# Designing a minibinder against 3-hydroxyacyl-ACP dehydratase

The target is 3-hydroxyacyl-ACP dehydratase from Elusimicrobiaceae.

Target sequence: MTKPLSPVSTLIPHKGPMRLVDEILSAQPQDSRVKSFIGENHLFLRKDGTLMPEAFAEIIAQSFAACEAQRREWAGLDNEGGGYLTAVREFEIFSKARLNDTLITKVIQKDDFMDTRIVEGEVFCGTEKLARATVYIFMWEGKNPPGVMK

Starting binder sequence: SLKEAREKLDKYFKDVMENPGVLKELKFSFEDDDGDIYHVQYILYRDEDDENDLFVLGFSVDYEENN

Co-folded model of the target and the binder:
């Protein structure tokens, strides 16, 4: 039986123009795919209708966070907590995203170290790969993020 | 406004990418069309040696509820 997929808005705290992901397509650890639509209200949209390339890193991070939250929900775990993007490594931009594009982001956790997840992400529009990055995400439990940034 | 937020972000990211080895901070607030207020903070550092590496020393996006 296929486990149900929840709306992204119930899984991650991002709202409005700050939520860059729209729908989980699959959240299995080895097959995590998330859909993002580049609409007129997208925070990272340039005047010329192209997406700021730095947005791909945040899209990858939010895609992983949503899939991880979905997996925690399936396991009956508390979704209290969050994650910080701490590094973007091997960040490569191959092409531009534009207004009205539908993007598919594939994410896979490759490793972890203490509370940090090391996640590879790839962003596609159709069959064209637009970007790839390895993102480092610090994960915490509980209501309050660690007091590293006050 | 969203327009102003986009301009600040685009300018900031360009500044970060053009200045490896220099820590850059951006902090601002904007209001979307629905009246919700968002607080954005970035502290980024582009690596001097590995041009494809970006370290995030600070990043937060919070919103204010009207209630």
């Amino acid at each position: 039986m296929t486990k149900p997929l929840s709306p992204v808005s119930t899984l991650i705290p991002h709202k409005g123009p700050m939520r860059l992901v729209d729908e989980i397509l699959s959240a299995q650890p080895q097959d995590s795919r998330v859909k993002s639509f580049i609409g007129e209200n997208h925070l990272f949209l340039r005047k010329d209708g192209t997406l700021m390339p730095e947005a791909f890193a945040e899209i990858i991070a939010q895609s992983f966070a949503a899939c991880e939250a979905q997996r925690r929900e399936w396991a009956g775990l508390d979704n209290e907590g969050g994650g910080y993007l701490t590094a973007v490594r091997e960040f490569e931009i191959f092409s531009k995203a534009r207004l009205n594009d539908t993007l598919i982001t594939k994410v896979i956790q490759k490793d972890d170290f203490m509370d940090t997840r090391i996640v590879e992400g790839e962003v596609f529009c159709g069959t064209e790969k637009l970007a790839r990055a390895t993102v480092y995400i610090f994960m915490w439990e509980g209501k309050n993020p660690p007091g590293v940034m006050k | 406004s969203l327009k102003e937020a986009r301009e600040k972000l685009d300018k900031y990211f360009k500044d970060v990418m053009e200045n490896p080895g220099v820590l850059k901070e951006l902090k601002f607030s904007f209001e979307d069309d629905d009246g919700d207020i968002y607080h954005v903070q970035y502290i980024l550092y582009r690596d001097e040696d590995d041009e494809n590496d970006l370290f995030v020393l600070g990043f937060s996006v919070d919103y204010e509820e009207n209630n």

All structures and effects on binding described here are computed, not measured.

Step 1. Provided D10Y, F13K and M17R are present, the binder's hold on the target is predicted to loosen greatly. All three sit in the binder's helix, where D10 forms a salt bridge with target R46, F13 rests against target F44, M52 and E54, and M17 grazes target E54. The variant cannot be placed reliably on the target, so its contacts are unknown. Removing a charge pair and putting lysine on a largely nonpolar patch are both plausible costs, but their effects cannot be separated. The starting design remains the current lead.

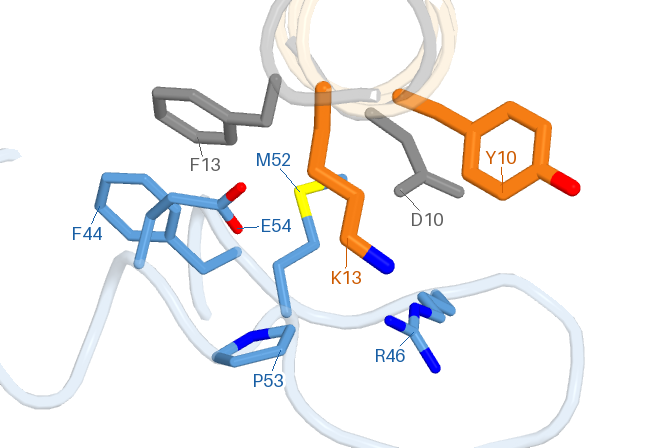
D10Y and F13K near target F44, R46, M52 and E54, with old side chains in gray, new ones in orange and target residues in blue. Only one of the repeated predictions is pictured each time, with dashes for its possible hydrogen bonds; the discussion ignores those that don't recur across predictions.

Step 2. Once L9I is introduced, predicted binding becomes neither tighter nor weaker. Leucine and isoleucine at this helix position both touch target L43, F44 and M52, which suggests that the patch accepts either branching pattern at this size. Elsewhere, binder F55 gains contact with target R89, and binder Y63 loses its hydrogen bond to target K15. L9 stays.

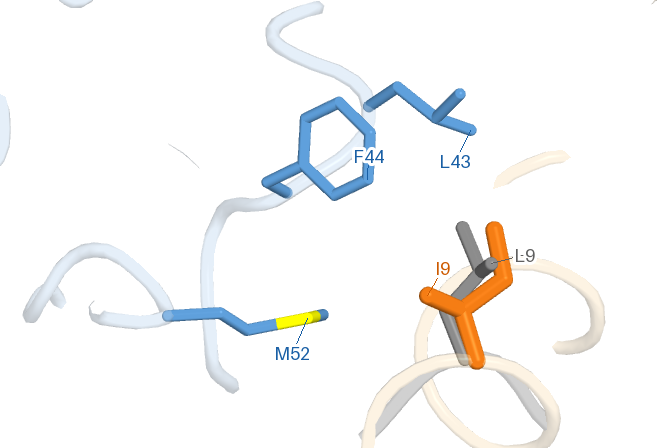
L9I beside target L43, F44 and M52.

Step 3. In the variant with D50H and F59Q, predicted recognition of the target improves over the current lead. In the binder's third strand, F59 only brushes target E58 and Y84, whereas Q59 hydrogen-bonds to E58. In the preceding loop, D50 grazes target R89 and H50 has no lasting contact. An amide suits a carboxylate better than a phenyl ring does, making Q59 the likelier contributor, although neither substitution is tested alone. Both are carried forward, despite lost contacts between binder L9 and target F44 and between binder Y63 and target K15.

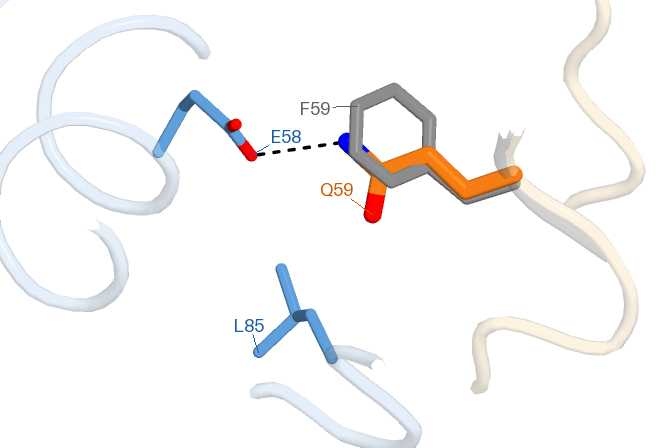
F59Q near target E58 and L85.

Step 4. Provided Y42F is present, the binder's modelled grip stays about the same. Either ring, on the binder's second strand, only skims target F44, so the tyrosine hydroxyl seems to add little to the interface. Binder L9 regains contact with target F44 without a clear benefit. Y42 is retained.

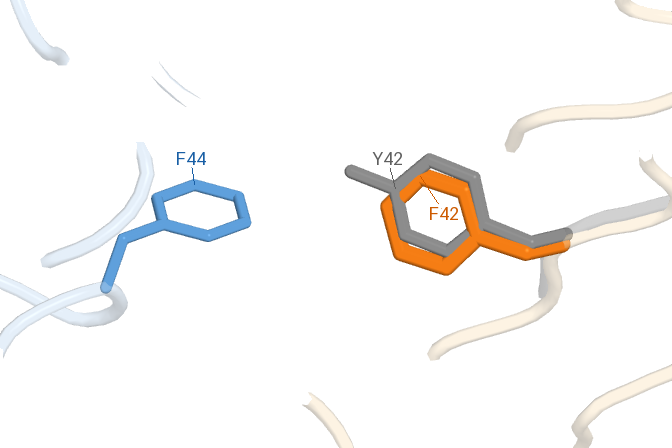
Y42F beside target F44.

Step 5. Once R6Q is introduced, the design is expected to bind about as well as the current lead. From the binder's helix, R6 hydrogen-bonds to the backbone of target E40 and H42 and lies against target L45 and M52. Q6 keeps the bond to H42 and leans on target L43 instead. A flexible hydrogen-bond donor appears sufficient here, even without a positive charge. R6 stays.

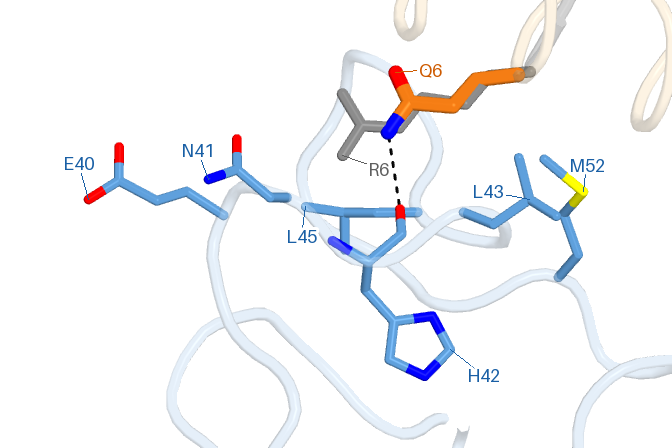
R6Q among target E40, H42, L43, L45 and M52.

Step 6. In the N52H variant, computed recognition is about equal to that of the current lead. This binder loop residue makes backbone-to-backbone hydrogen bonds with target E90 and F91, and histidine preserves them, trading some packing against F91 for a further hydrogen bond to its backbone. Main-chain pairing can survive a change of side chain, which probably explains the tolerance. N52 is retained.

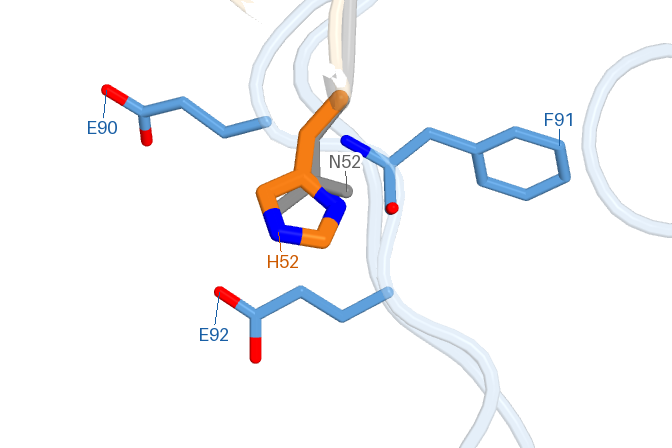
N52H beside target E90, F91 and E92.

Step 7. Provided V61L is present, the binder's hold is predicted to tighten. V61, in the third strand, touches target M18, and the longer leucine keeps that contact while also reaching target E58. Binder L9 again meets target F44. The extra carbon probably fills spare room, a reminder that even glutamate offers a short nonpolar stem to pack against. This variant becomes the current lead.

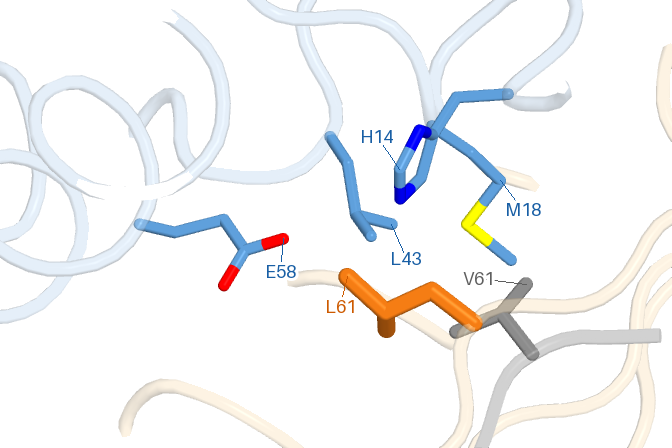
V61L near target H14, M18, L43 and E58.

Step 8. Once L2F, F13I and F30Y are introduced, predicted binding becomes much weaker. In the binder's helix, F2 adds target P17 to leucine's contacts with target N41 and L43, while I13 keeps the same partners as F13. In the first strand, F30 sits against target P17, M18 and L43, but Y30 merely grazes P17 and M18. Binder R6 and D10 also lose packing, although binder E7 and M17 gain some. Crowding between the new ring and the new hydroxyl is one possible cause, but no single substitution can be blamed. None is kept.

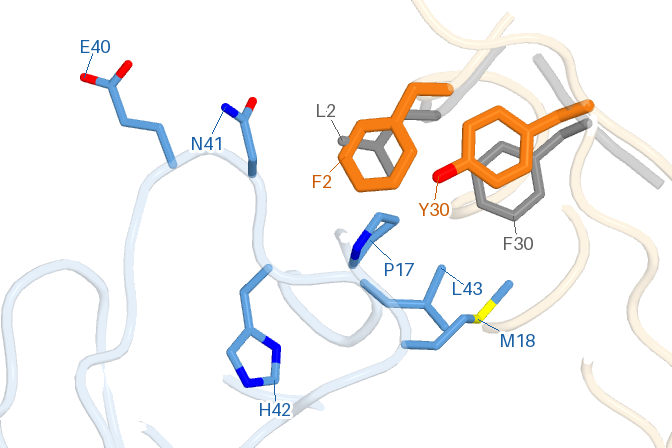
L2F and F30Y near target P17, M18, N41 and L43.

Step 9. In the D53M variant, predicted recognition is far poorer than in the current lead. D53, in the loop before the binder's third strand, forms a salt bridge with target R89 and a hydrogen bond to the backbone of target E90. Methionine still touches R89 but supplies neither polar interaction. Nearby, binder N52 loses its backbone bond to target F91 and binder F55 loses contact with target A87. The aspartate thus seems to secure this whole stretch, and it stays.

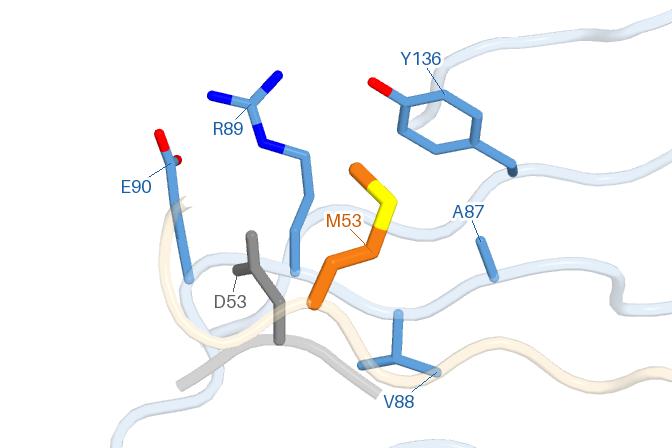
D53M near target A87, V88, R89 and E90.

Step 10. Provided R6F is present, the modelled hold loosens sharply. Phenylalanine cannot donate the side-chain hydrogen bonds that arginine makes to the backbone of target E40 and H42. It settles against target M18, L43 and F44, and the binder shifts position. Binder K3 and D10 find new hydrogen bonds, but binder L2 loses target N41, and binder L9 loses target L43 and M52. Since glutamine is tolerated in step 5, the likely trouble is a bulky ring replacing a flexible donor. R6 remains.

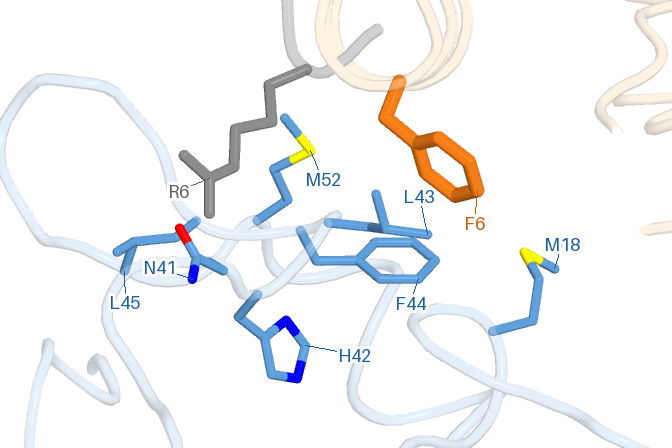
R6F among target M18, H42, L43, F44, L45 and M52.

Step 11. Once D62E is introduced, the design is predicted to become a tighter binder. This third-strand residue keeps its negative charge and grows by a methylene group, yet it only brushes target M18 both before and after. The contacts do not explain the gain. E62 joins the current lead.

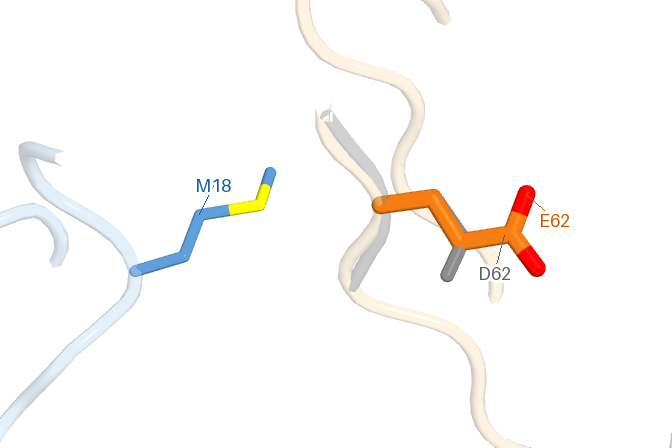
D62E near target M18.

Step 12. In the Q41E variant, expected recognition matches that of the current lead. Neither residue at this position in the binder's second strand makes a persistent contact with the target, so the added negative charge apparently has no partner to attract or repel. Q41 stays.

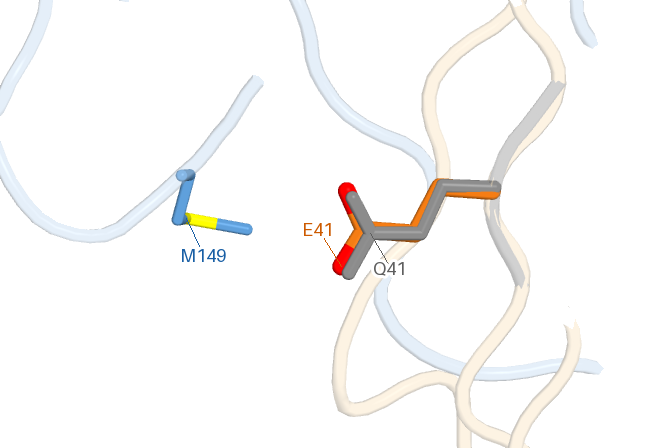
Q41E with target M149.

Step 13. Provided D49E is present, the predicted hold is essentially unchanged. Both acids sit in a binder loop without lasting target contact, and binder N52 gives up its packing against target F91 at no evident cost. The same chemical change helps in step 11, so its value evidently depends on position. D49 is retained.

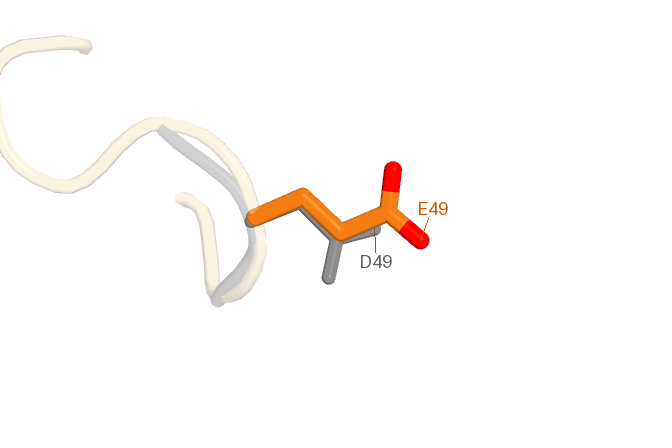
D49E, with no target residue close enough to be drawn.

Step 14. Once K14R is introduced, modelled binding is neither stronger nor weaker. K14, on the binder's helix, puts a positive charge near target R46, while R14 has no persistent target contact. Separating like charges might seem helpful, but the result suggests that any repulsion here is minor. K14 stays.

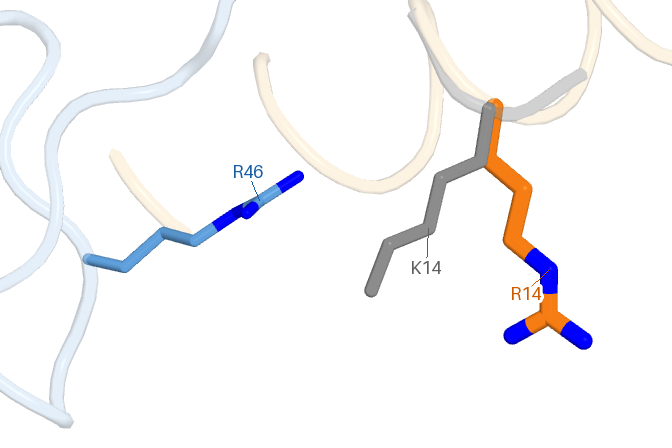
K14R near target R46.

Step 15. In the L9Y variant, predicted recognition falls far below that of the current lead. Tyrosine touches the same target residues as leucine, namely L43, F44 and M52. Farther away, however, binder Q59 and L61 both lose their contacts with target E58, while binder D32 gains one with target P17. Given that isoleucine fits in step 2, the larger, more polar ring probably pushes the binder out of its best fit. L9 remains.

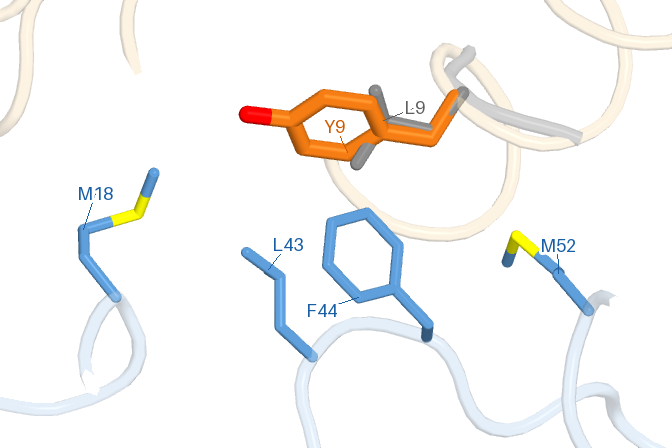
L9Y among target M18, L43, F44 and M52.

Step 16. Provided Y38W is present, the binder's hold is expected to loosen. Y38, in the second strand, lies against target P17 and M18, and tryptophan extends this to target K15. Meanwhile, binder F30 loses contact with target P17 and M18, and binder N52 no longer packs against target F91. The larger indole may fit poorly among its neighbours despite reaching more of the target. Y38 is retained.

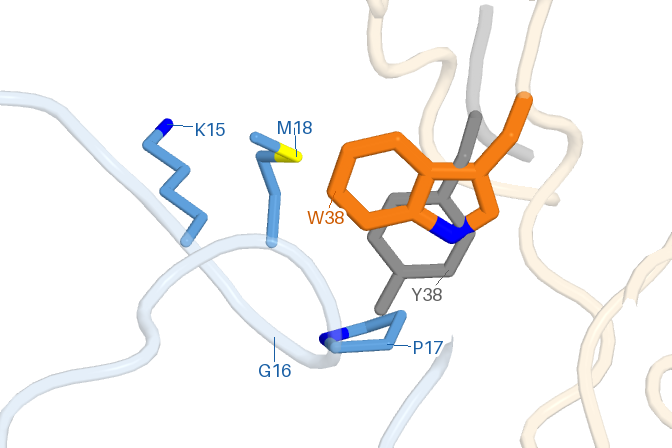
Y38W beside target K15, G16, P17 and M18.

Step 17. Once A5G, F55I and E65K are introduced, predicted binding becomes tighter. In the binder's helix, G5 gives up alanine's light touch on target L43. In the third strand, F55 rests against target R89, whereas I55 only skims target T86 and A87. Binder loop position 65 has no lasting contact with either charge, as the starting design's salt bridge from E65 to target K15 is already absent. Binder Y63 gains packing against target G16 and P17, while binder L2 loses target L43 and binder F30 loses target P17 and M18. Isoleucine's preference for strands may help, but the contacts offer no clear explanation and the credit cannot be divided. All three substitutions are kept.

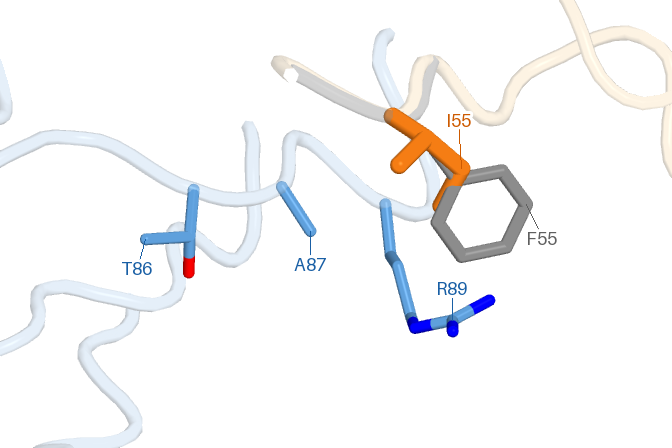
F55I near target T86, A87 and R89.

The best design is this last lead, which carries A5G, D50H, F55I, F59Q, V61L, D62E and E65K. It has a confidently modelled interface and is predicted to bind far better than the starting design.

Final binder sequence: SLKEGREKLDKYFKDVMENPGVLKELKFSFEDDDGDIYHVQYILYRDEDHENDLIVLGQSLEYEKNN

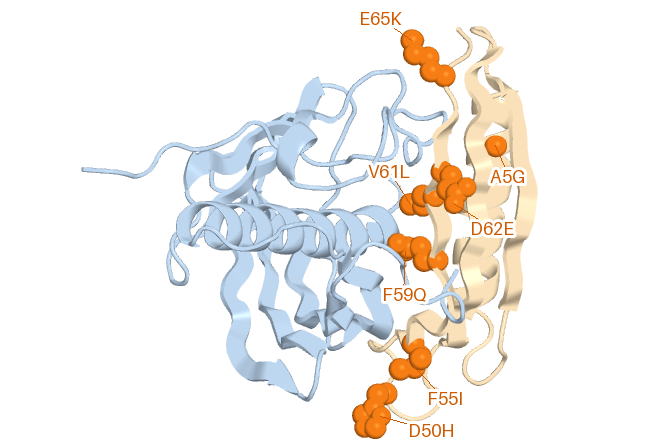
The final complex, with the target in pale blue, the binder in pale orange and side chains that differ from the start as orange spheres.

Along the binder's helix, the predictions favor nonpolar packing flanked by polar contacts. Position 9 suits a medium aliphatic side chain, leucine or isoleucine, against target L43, F44 and M52. Position 6 suits a flexible donor, arginine or glutamine, that reaches the target backbone at H42. Binder D10, paired with target R46, and binder F13, against target F44, M52 and E54, are sensible to preserve, although they are changed only in combinations.

At the target's L85 to F91 stretch, the modelled interface rests on backbone hydrogen bonds from binder N52, L54 and V56, with binder D53 supplying an acid for target R89. Farther along the binder's third strand, the predictions favor leucine at 61 against target M18 and, less certainly, glutamine at 59 facing target E58. They also favor glutamate at 62, for reasons the contacts leave open. Binder Y38 and Y63 cover the target loop around P17, and binder F30 meets target L43.

The predictions argue against phenylalanine at binder position 6, tyrosine at 9, tryptophan at 38 and trading the acid at 53 for a nonpolar side chain. Conservative changes at binder positions 14, 41, 42 and 49 make little computed difference. Overall, they favor side chains sized to the available space that keep the polar anchors in place.